Designing a nanobody against serine acetyltransferase

How can a binder hold on to a surface built mostly of loops, where lysines and glutamates lie among small hydrophobic side chains? Covering a nonpolar group releases ordered water, but covering a charge is costly unless a partner replaces the water it loses. This site on bacterial serine acetyltransferase poses both problems at once. Nothing here is measured: every structure and effect is a prediction.

Target sequence: MFSYPGFFAIAVYRFAHELFKNKVPLIPRIWTEFAHSKTGIDIHPGAEIGEHFFIDHGTGIVIGETTVIGKNVKLYQGVTLGALSVTKDLANEKRHPTIEDHVVIYANATILGGKTVIGENSLIGGNVWITESVAPNSMVFHKGLVTVKNKIPGNEPINFVI

Starting nanobody: QVQLQESGGGLVQAGSSLRLACAATGSISDILRMGWYRQAPGKQRGMVAIITGDGVTNYADSVKGRFTISRDNAKNTVYLQMNSLKPEDTATYYCHALTVPNIGGRTKRDDYWGQGTQVTVSS

Co-folded model of the target and the binder:
């Protein structure tokens, strides 16, 4: 499925990225911030993104300045491609992850770090937190435990809220 | 720019061992992953073993338990120790490096390949 907000944010990014590569100041980020305000999709113009990049739903996506994305990559909503730590000393360094070709990243996954590489043809499951590289042809899943407890009436102090 | 120089190939008998080396020079601080790929005549080039800058290794199923990839940071060299060699391991072995340099505030992915070294395993 091809969503209009994803298409719009990518289109603005592609134009902004060309200006960014030519060292045009200010305008590339202003353009991508406009797209961010309209779509909820934040793609830094410095990111290097290959062909056939696809966003589904898209709201809450953040793609940092030194991110590198290969060909035929698909992201779902809420995905963060970010840095582990950002200091003044790291401003010009590769600090965001590298996503290789044919990777699919499901909703709300967080992938951090300039040395982090997501190997080609991998599937990154939803809600994962990744700070280390993933080998090619891998599947990464979040395995969470949900605990359900009864909220027992009468255990609260009488007149506590008052 | 990264330059890769392979060494250690040759002709050996089945059951023997070889150790390939790949020395990297140039902008080596930009290397995120190195590895070995191989190509037999008439076949597509395939991954044999890889190692990332943060130490994650991965191997093709056909070589697990027999091959070991390692890295010597002081020499900027990646090794492939190949034990229990089989005739099916006969191929040209290529060193590969993935780099993502950040030059002038721009980040770009580059892939570098060595010239290849021949490994031939006789039965």
């Amino acid at each position: 499925m091809f969503s209009y907000p994803g298409f719009f944010a990518i289109a603005v990014y592609r134009f902004a990225h060309e200006l960014f590569k030519n060292k045009v100041p200010l305008i590339p980020r202003i353009w991508t911030e406009f797209a961010h305000s309209k779509t909820g999709i934040d793609i830094h113009p410095g990111a290097e993104i290959g062909e056939h990049f696809f966003i589904d739903h898209g709201t809450g996506i953040v793609i940092g300045e030194t991110t590198v994305i290969g060909k035929n990559v698909k992201l779902y909503q809420g995905v963060t491609l970010g840095a582990l730590s950002v200091t003044k000393d790291l401003a010009n360094e590769k600090r965001h992850p590298t996503i290789e070709d044919h990777v699919v990243i499901y909703a709300n996954a967080t992938i951090l770090g300039g040395k982090t590489v997501i190997g080609e043809n991998s599937l990154i499951g939803g809600n994962v937190w990744i700070t280390e590289s993933v080998a090619p042809n891998s599947m990464v899943f979040h395995k969470g435990l949900v605990t359900v407890k009864n909220k027992i009436p009468g255990n609260e102090p009488i007149n506590f809220v008052i | 720019q990264v330059q890769l120089q392979e060494s250690g190939g040759g002709l050996v008998q089945a059951g023997s061992s070889l150790r390939l080396a790949c020395a990297a020079t140039g902008s080596i601080s930009d290397i995120l992953r190195m590895g070995w790929y191989r190509q037999a005549p008439g076949k597509q080039r395939g991954m044999v073993a890889i190692i990332t800058g943060d130490g994650v290794t991965n191997y093709a199923d056909s070589v697990k338990g027999r091959f070991t990839i390692s890295r010597d940071n002081a020499k900027n060299t990646v090794y492939l120790q190949m034990n229990s060699l089989k005739p099916e391991d006969t191929a040209t072995y290529y060193c590969h490096a993935l780099t993502v340099p950040n030059i002038g505030g721009r980040t770009k992915r580059d892939d570098y390949w060595g010239q290849g070294t021949q490994v031939t395993v006789s039965s």

Residues are numbered sequentially along each chain, not by an antibody scheme. Substitutions are always in the binder, and each trial is compared with the current lead, initially the starting nanobody.

Trial 1. N102K and R109Y alter CDR3, where Asn102 hydrogen-bonds to the backbone of target Asn92 and Glu93, and Arg109 forms salt bridges with target Glu100 and Asp101. The variant is expected to be a weaker binder. Its placement is uncertain. Tyrosine cannot replace the lost positive charge, though either substitution could be responsible.

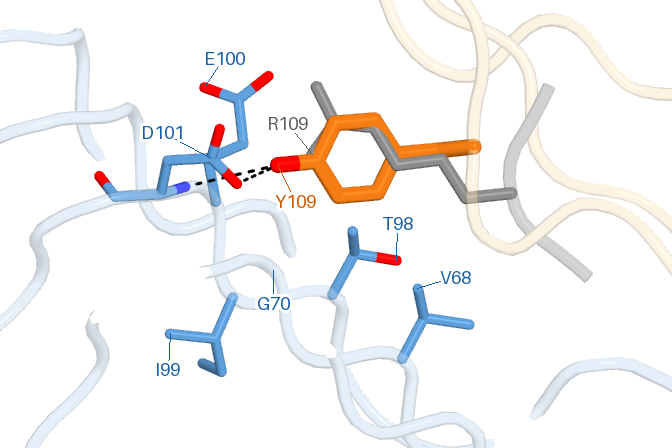
R109Y near target Glu100 and Asp101, with the old side chain gray, the new one orange and target residues blue. The close-ups each come from a single predicted structure, whose polar contacts are dashed; some don't hold up in repeat predictions, and the text doesn't count them.

Trial 2. R106Q replaces a CDR3 arginine that pairs with target Glu48 while lying against the like-charged target Lys21. The predicted effect is strongly negative, and no reliable pose emerges. In this design, the salt bridge may be worth more than relief from the repulsion.

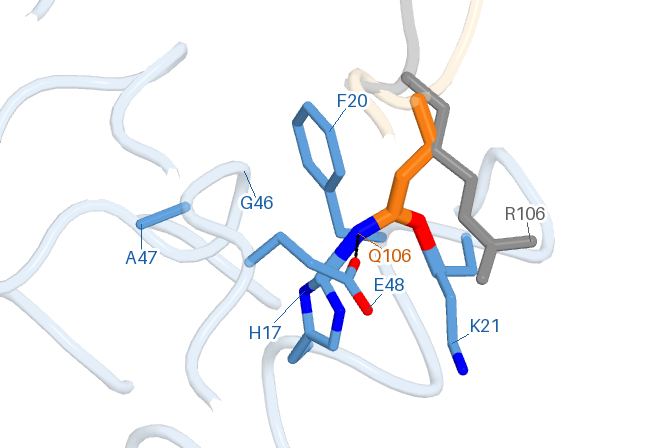
R106Q with target Phe20, Lys21 and Glu48.

Trial 3. D54S is combined with R109I. In CDR2, Asp54 hydrogen-bonds to both the side chain and backbone of target Ser133, while Arg109 pairs with the target's two acidic residues. A much weaker binder is expected. The new contacts cannot be assigned, but serine is shorter than aspartate and isoleucine is nonpolar, so two polar anchors may be lost together.

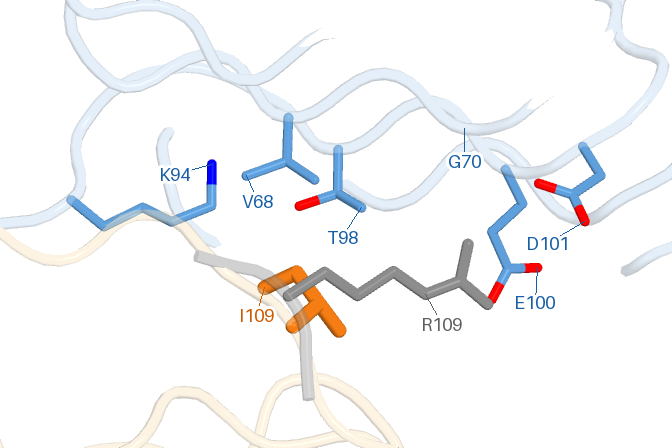
R109I with target Val68, Glu100 and Asp101.

Trial 4. L32P changes the CDR1 leucine resting on target Val117, and R109I again replaces the partner of target Glu100 and Asp101. The predicted effect is large and negative, leaving the binding mode unresolved. Proline may distort the loop, although losing the arginine could suffice.

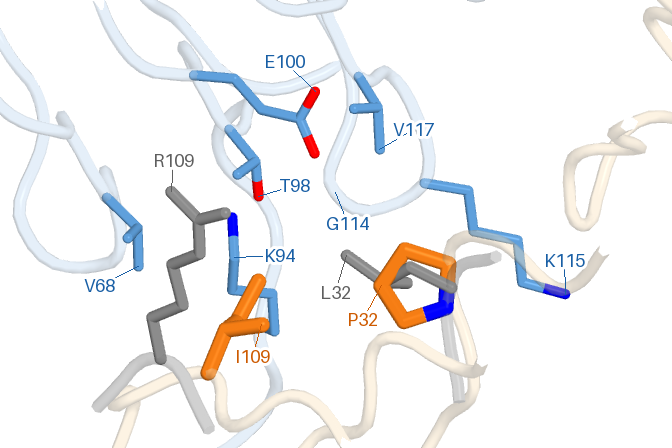
L32P and R109I with target Glu100, Lys115 and Val117.

Trial 5. R33N and D54L act on the salt bridge from CDR1 to target Glu100 and the hydrogen bonds from CDR2 to target Ser133. This variant is expected to bind much more weakly and cannot be positioned with confidence. Asparagine lacks arginine's charge and reach, and leucine's side chain cannot hydrogen-bond, so both are plausible causes.

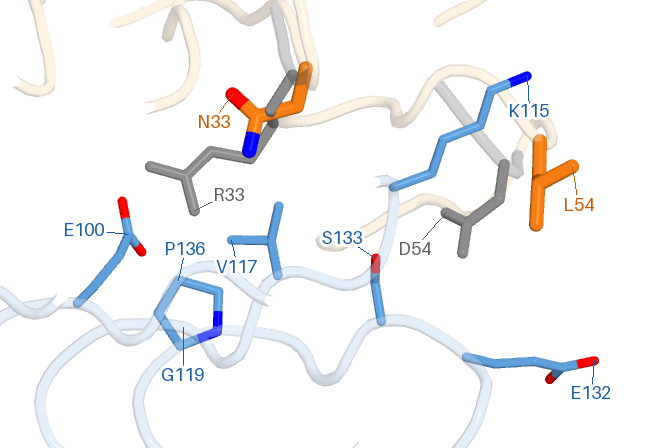
R33N and D54L, laid onto the earlier design's pose, with target Glu100 and Ser133.

Trial 6. L32R and N102Y replace the leucine on target Val117 and the asparagine bonded to the backbone of target Asn92 and Glu93. The predicted effect is positive, and the variant becomes the current lead. Arg32 hydrogen-bonds to the backbone of target Gly114 and touches target Lys115 and Val117. Tyr102 spreads across target Thr66, Asn92, Glu93 and Lys94. A broad ring may suit the nonpolar stretches of these side chains, but the trial does not separate the two contributions.

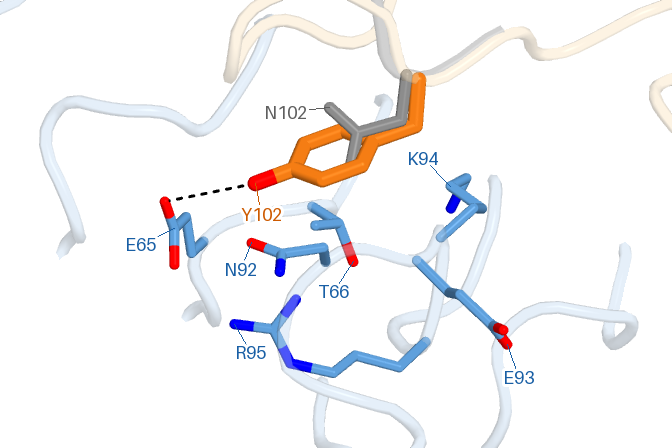
N102Y with target Thr66, Asn92, Glu93 and Lys94.

Trial 7. T107V exchanges a hydroxyl for a methyl group in CDR3, where Thr107 touches target Glu48, Thr66 and Val68. A stronger binder is expected, so the substitution is carried forward. Val107 contacts target Thr66, Val68 and Lys94. Elsewhere, binder Arg32 gains packing against target Gly114, and binder Val100 loses its contact with target Val68. Valine has nearly the shape of threonine and probably costs less to bury on this partly nonpolar patch.

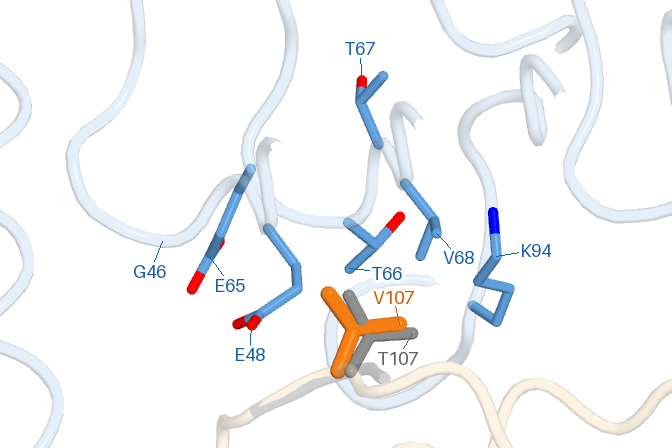
T107V with target Glu48, Thr66, Val68 and Lys94.

Trial 8. T52D and N58E put acidic side chains at CDR2 positions that touch target Ser133 and Ala135, respectively. The predicted effect is strongly negative, with no dependable model of the complex. Neither target residue offers a positive charge, so the carboxylates may lose water without compensation.

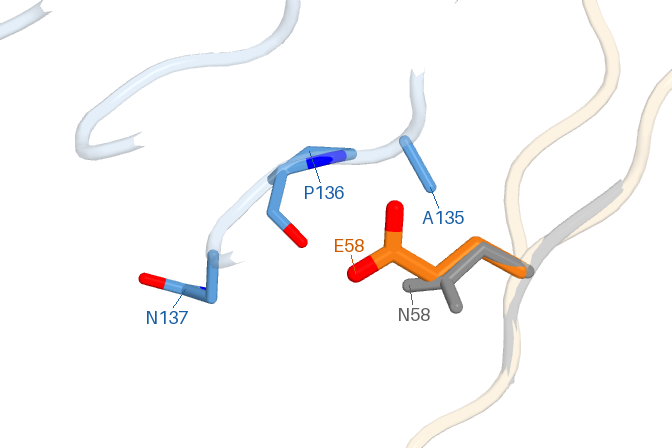
N58E, laid onto the earlier design's pose, with target Ala135 and Pro136.

Trial 9. R109G removes the side chain that, in the current lead, forms a salt bridge with target Glu100. The result is expected to be a far weaker binder, and its orientation is unclear. This single substitution isolates the importance of Arg109. Glycine also loosens the backbone, but the lost charge is a likely cause, being common to the tyrosine and isoleucine variants too.

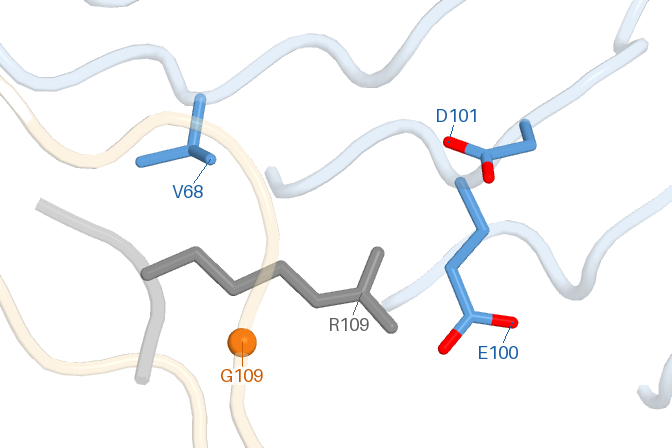
R109G with target Val68, Glu100 and Asp101.

Trial 10. R33Q neutralizes the other partner of target Glu100, while I50E changes the CDR2 isoleucine lying on target Pro136. A large negative effect is predicted, and the model settles on no trustworthy arrangement. Losing an ion pair and pressing a charge against a proline ring could each be costly.

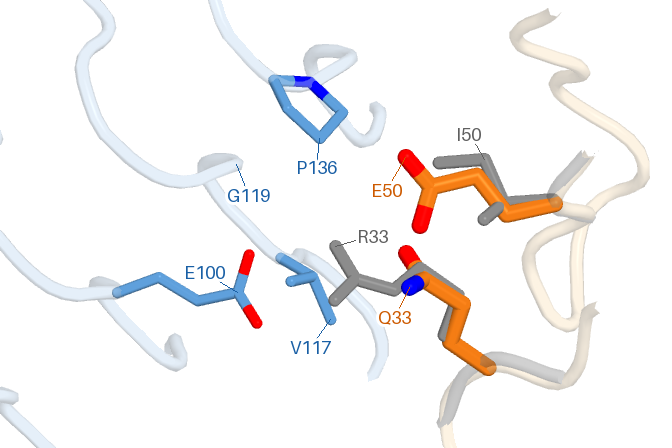
R33Q and I50E, laid onto the earlier design's pose, with target Glu100 and Pro136.

Trial 11. R106Q is tried in the current lead, where Arg106 still lies against target Lys21 but no longer pairs with target Glu48. The predicted effect is about neutral, and the lead is unchanged. Gln106 keeps the packing on target Lys21 and hydrogen-bonds to its backbone. The contrast with trial 2 suggests that this arginine is dispensable once it has no salt bridge to lose.

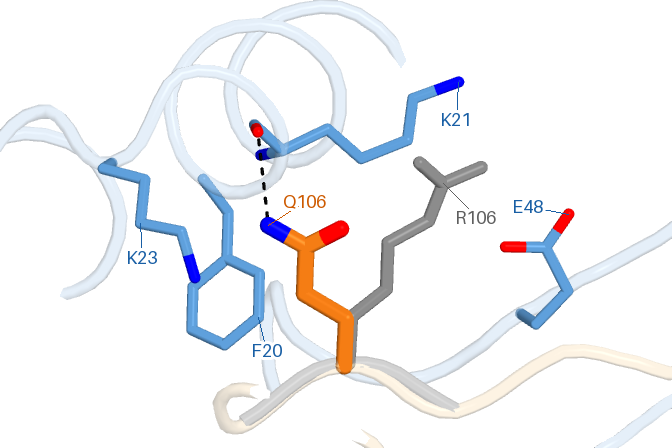
R106Q with target Lys21, Lys23 and Glu48.

Trial 12. Y102F and G104Y both lie in CDR3. In this model of the lead, Tyr102 adds a hydrogen bond with target Glu65 to its packing, and the Gly104 backbone bonds to target Lys23. The pair is expected to give a weaker binder. Phe102 retains the packing but loses the hydrogen bond, while Tyr104 keeps the backbone bond and gains nothing. The missing hydroxyl may matter, or the loop may need glycine's flexibility.

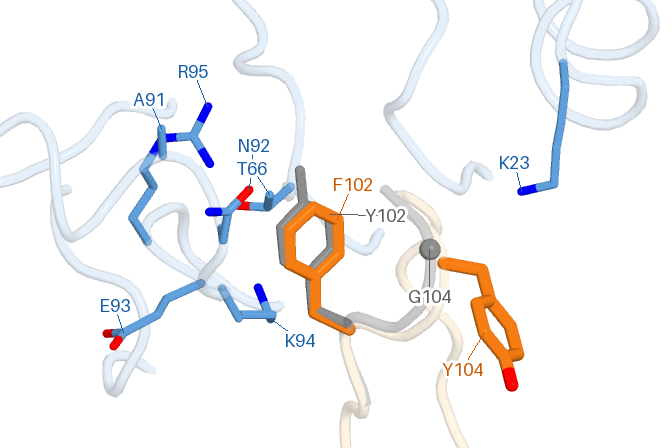
Y102F and G104Y with target Lys23, Thr66, Asn92, Glu93 and Lys94.

Trial 13. G104Y and G105I enlarge neighboring glycines, the first bonded to target Lys23 and the second only grazing target Phe20 and Glu65. Here the predicted effect is strongly negative. No credible pose is found, perhaps because the loop needs backbone angles that larger residues disfavor.

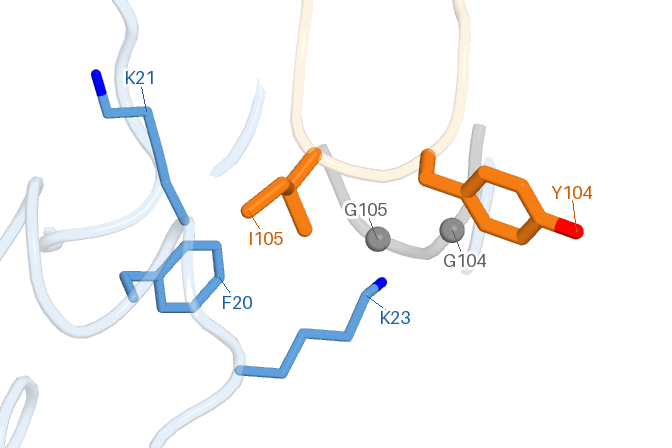
G104Y and G105I with target Phe20, Lys21 and Lys23.

Trial 14. R32L restores the starting leucine in place of an arginine that contacts target Gly114 and Lys115, and R106Q replaces the arginine beside target Lys21. The variant is expected to be a stronger binder and becomes the current lead. Leu32 returns to target Val117, Gln106 bonds to the backbone of target Lys21, and binder Val107 loses contact with target Lys94. Both substitutions remove a positive charge near a target lysine. Since R106Q alone is neutral in trial 11, the gain probably comes from leucine or from the combination, and Tyr102 becomes the likelier source of the gain in trial 6.

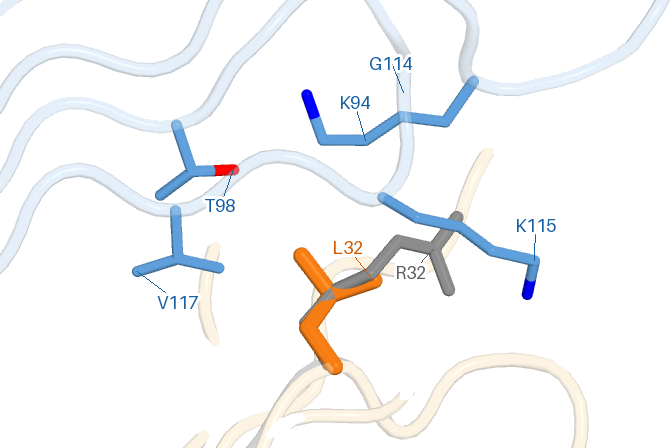
R32L with target Gly114, Lys115 and Val117.

Trial 15. V56D changes a CDR2 valine resting on target Ser133, and G105W replaces the glycine that skims target Phe20 and Glu65. A much weaker binder is expected. Trp105 packs against target Phe20 and Lys23, and binder Leu32, Ile50 and Val107 also gain contacts. However, Asp56 sits near the like-charged target Glu132, and binder Thr52 and Asp54 lose their packing and hydrogen bonds, respectively, to target Ser133. Repulsion may displace CDR2, though tryptophan could also strain CDR3.

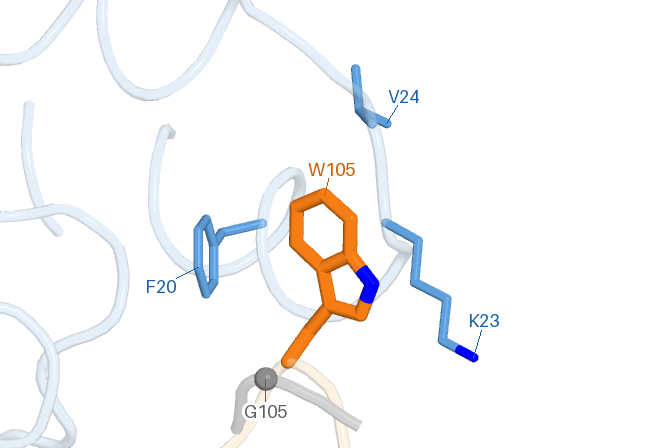
G105W with target Phe20, Lys23 and Val24.

The best design overall comes from trial 14 and differs from the start by N102Y, R106Q and T107V. It is expected to be a much stronger binder than the starting nanobody, and its interface is modelled with confidence.

Final nanobody: QVQLQESGGGLVQAGSSLRLACAATGSISDILRMGWYRQAPGKQRGMVAIITGDGVTNYADSVKGRFTISRDNAKNTVYLQMNSLKPEDTATYYCHALTVPYIGGQVKRDDYWGQGTQVTVSS

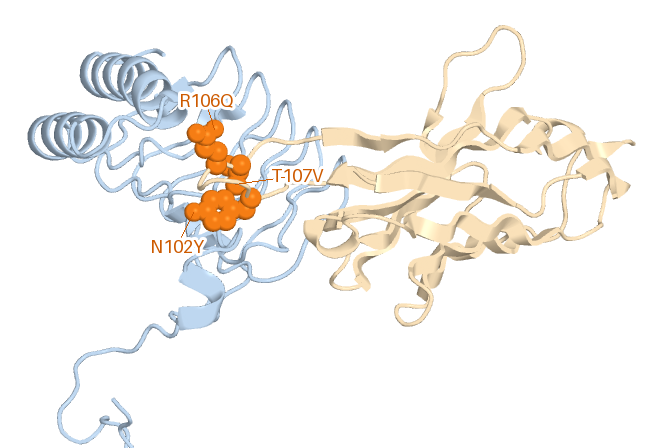
The whole final complex, with the target pale blue, the binder pale orange and side chains that differ from the start as orange spheres.

The predictions favor a binder that meets target Glu100 with positive charge from Arg109 and Arg33, the evidence being most direct for Arg109. They favor keeping Asp54 as a hydrogen-bond partner for target Ser133. Around these anchors, nonpolar side chains suit the site: Leu32 and Leu98 on target Val117, Ile50 on target Pro136, and Val100 and Val107 on target Val68. Binder position 102 appears to want an aromatic ring across target Thr66 and Asn92 to Lys94, while neutral Gln106 is acceptable beside target Lys21 once its arginine predecessor has no acidic partner. The predictions argue against removing either anchoring arginine, adding acidic residues along the CDR2 face, or enlarging binder Gly104 and Gly105, although most of these cautions rest on paired substitutions.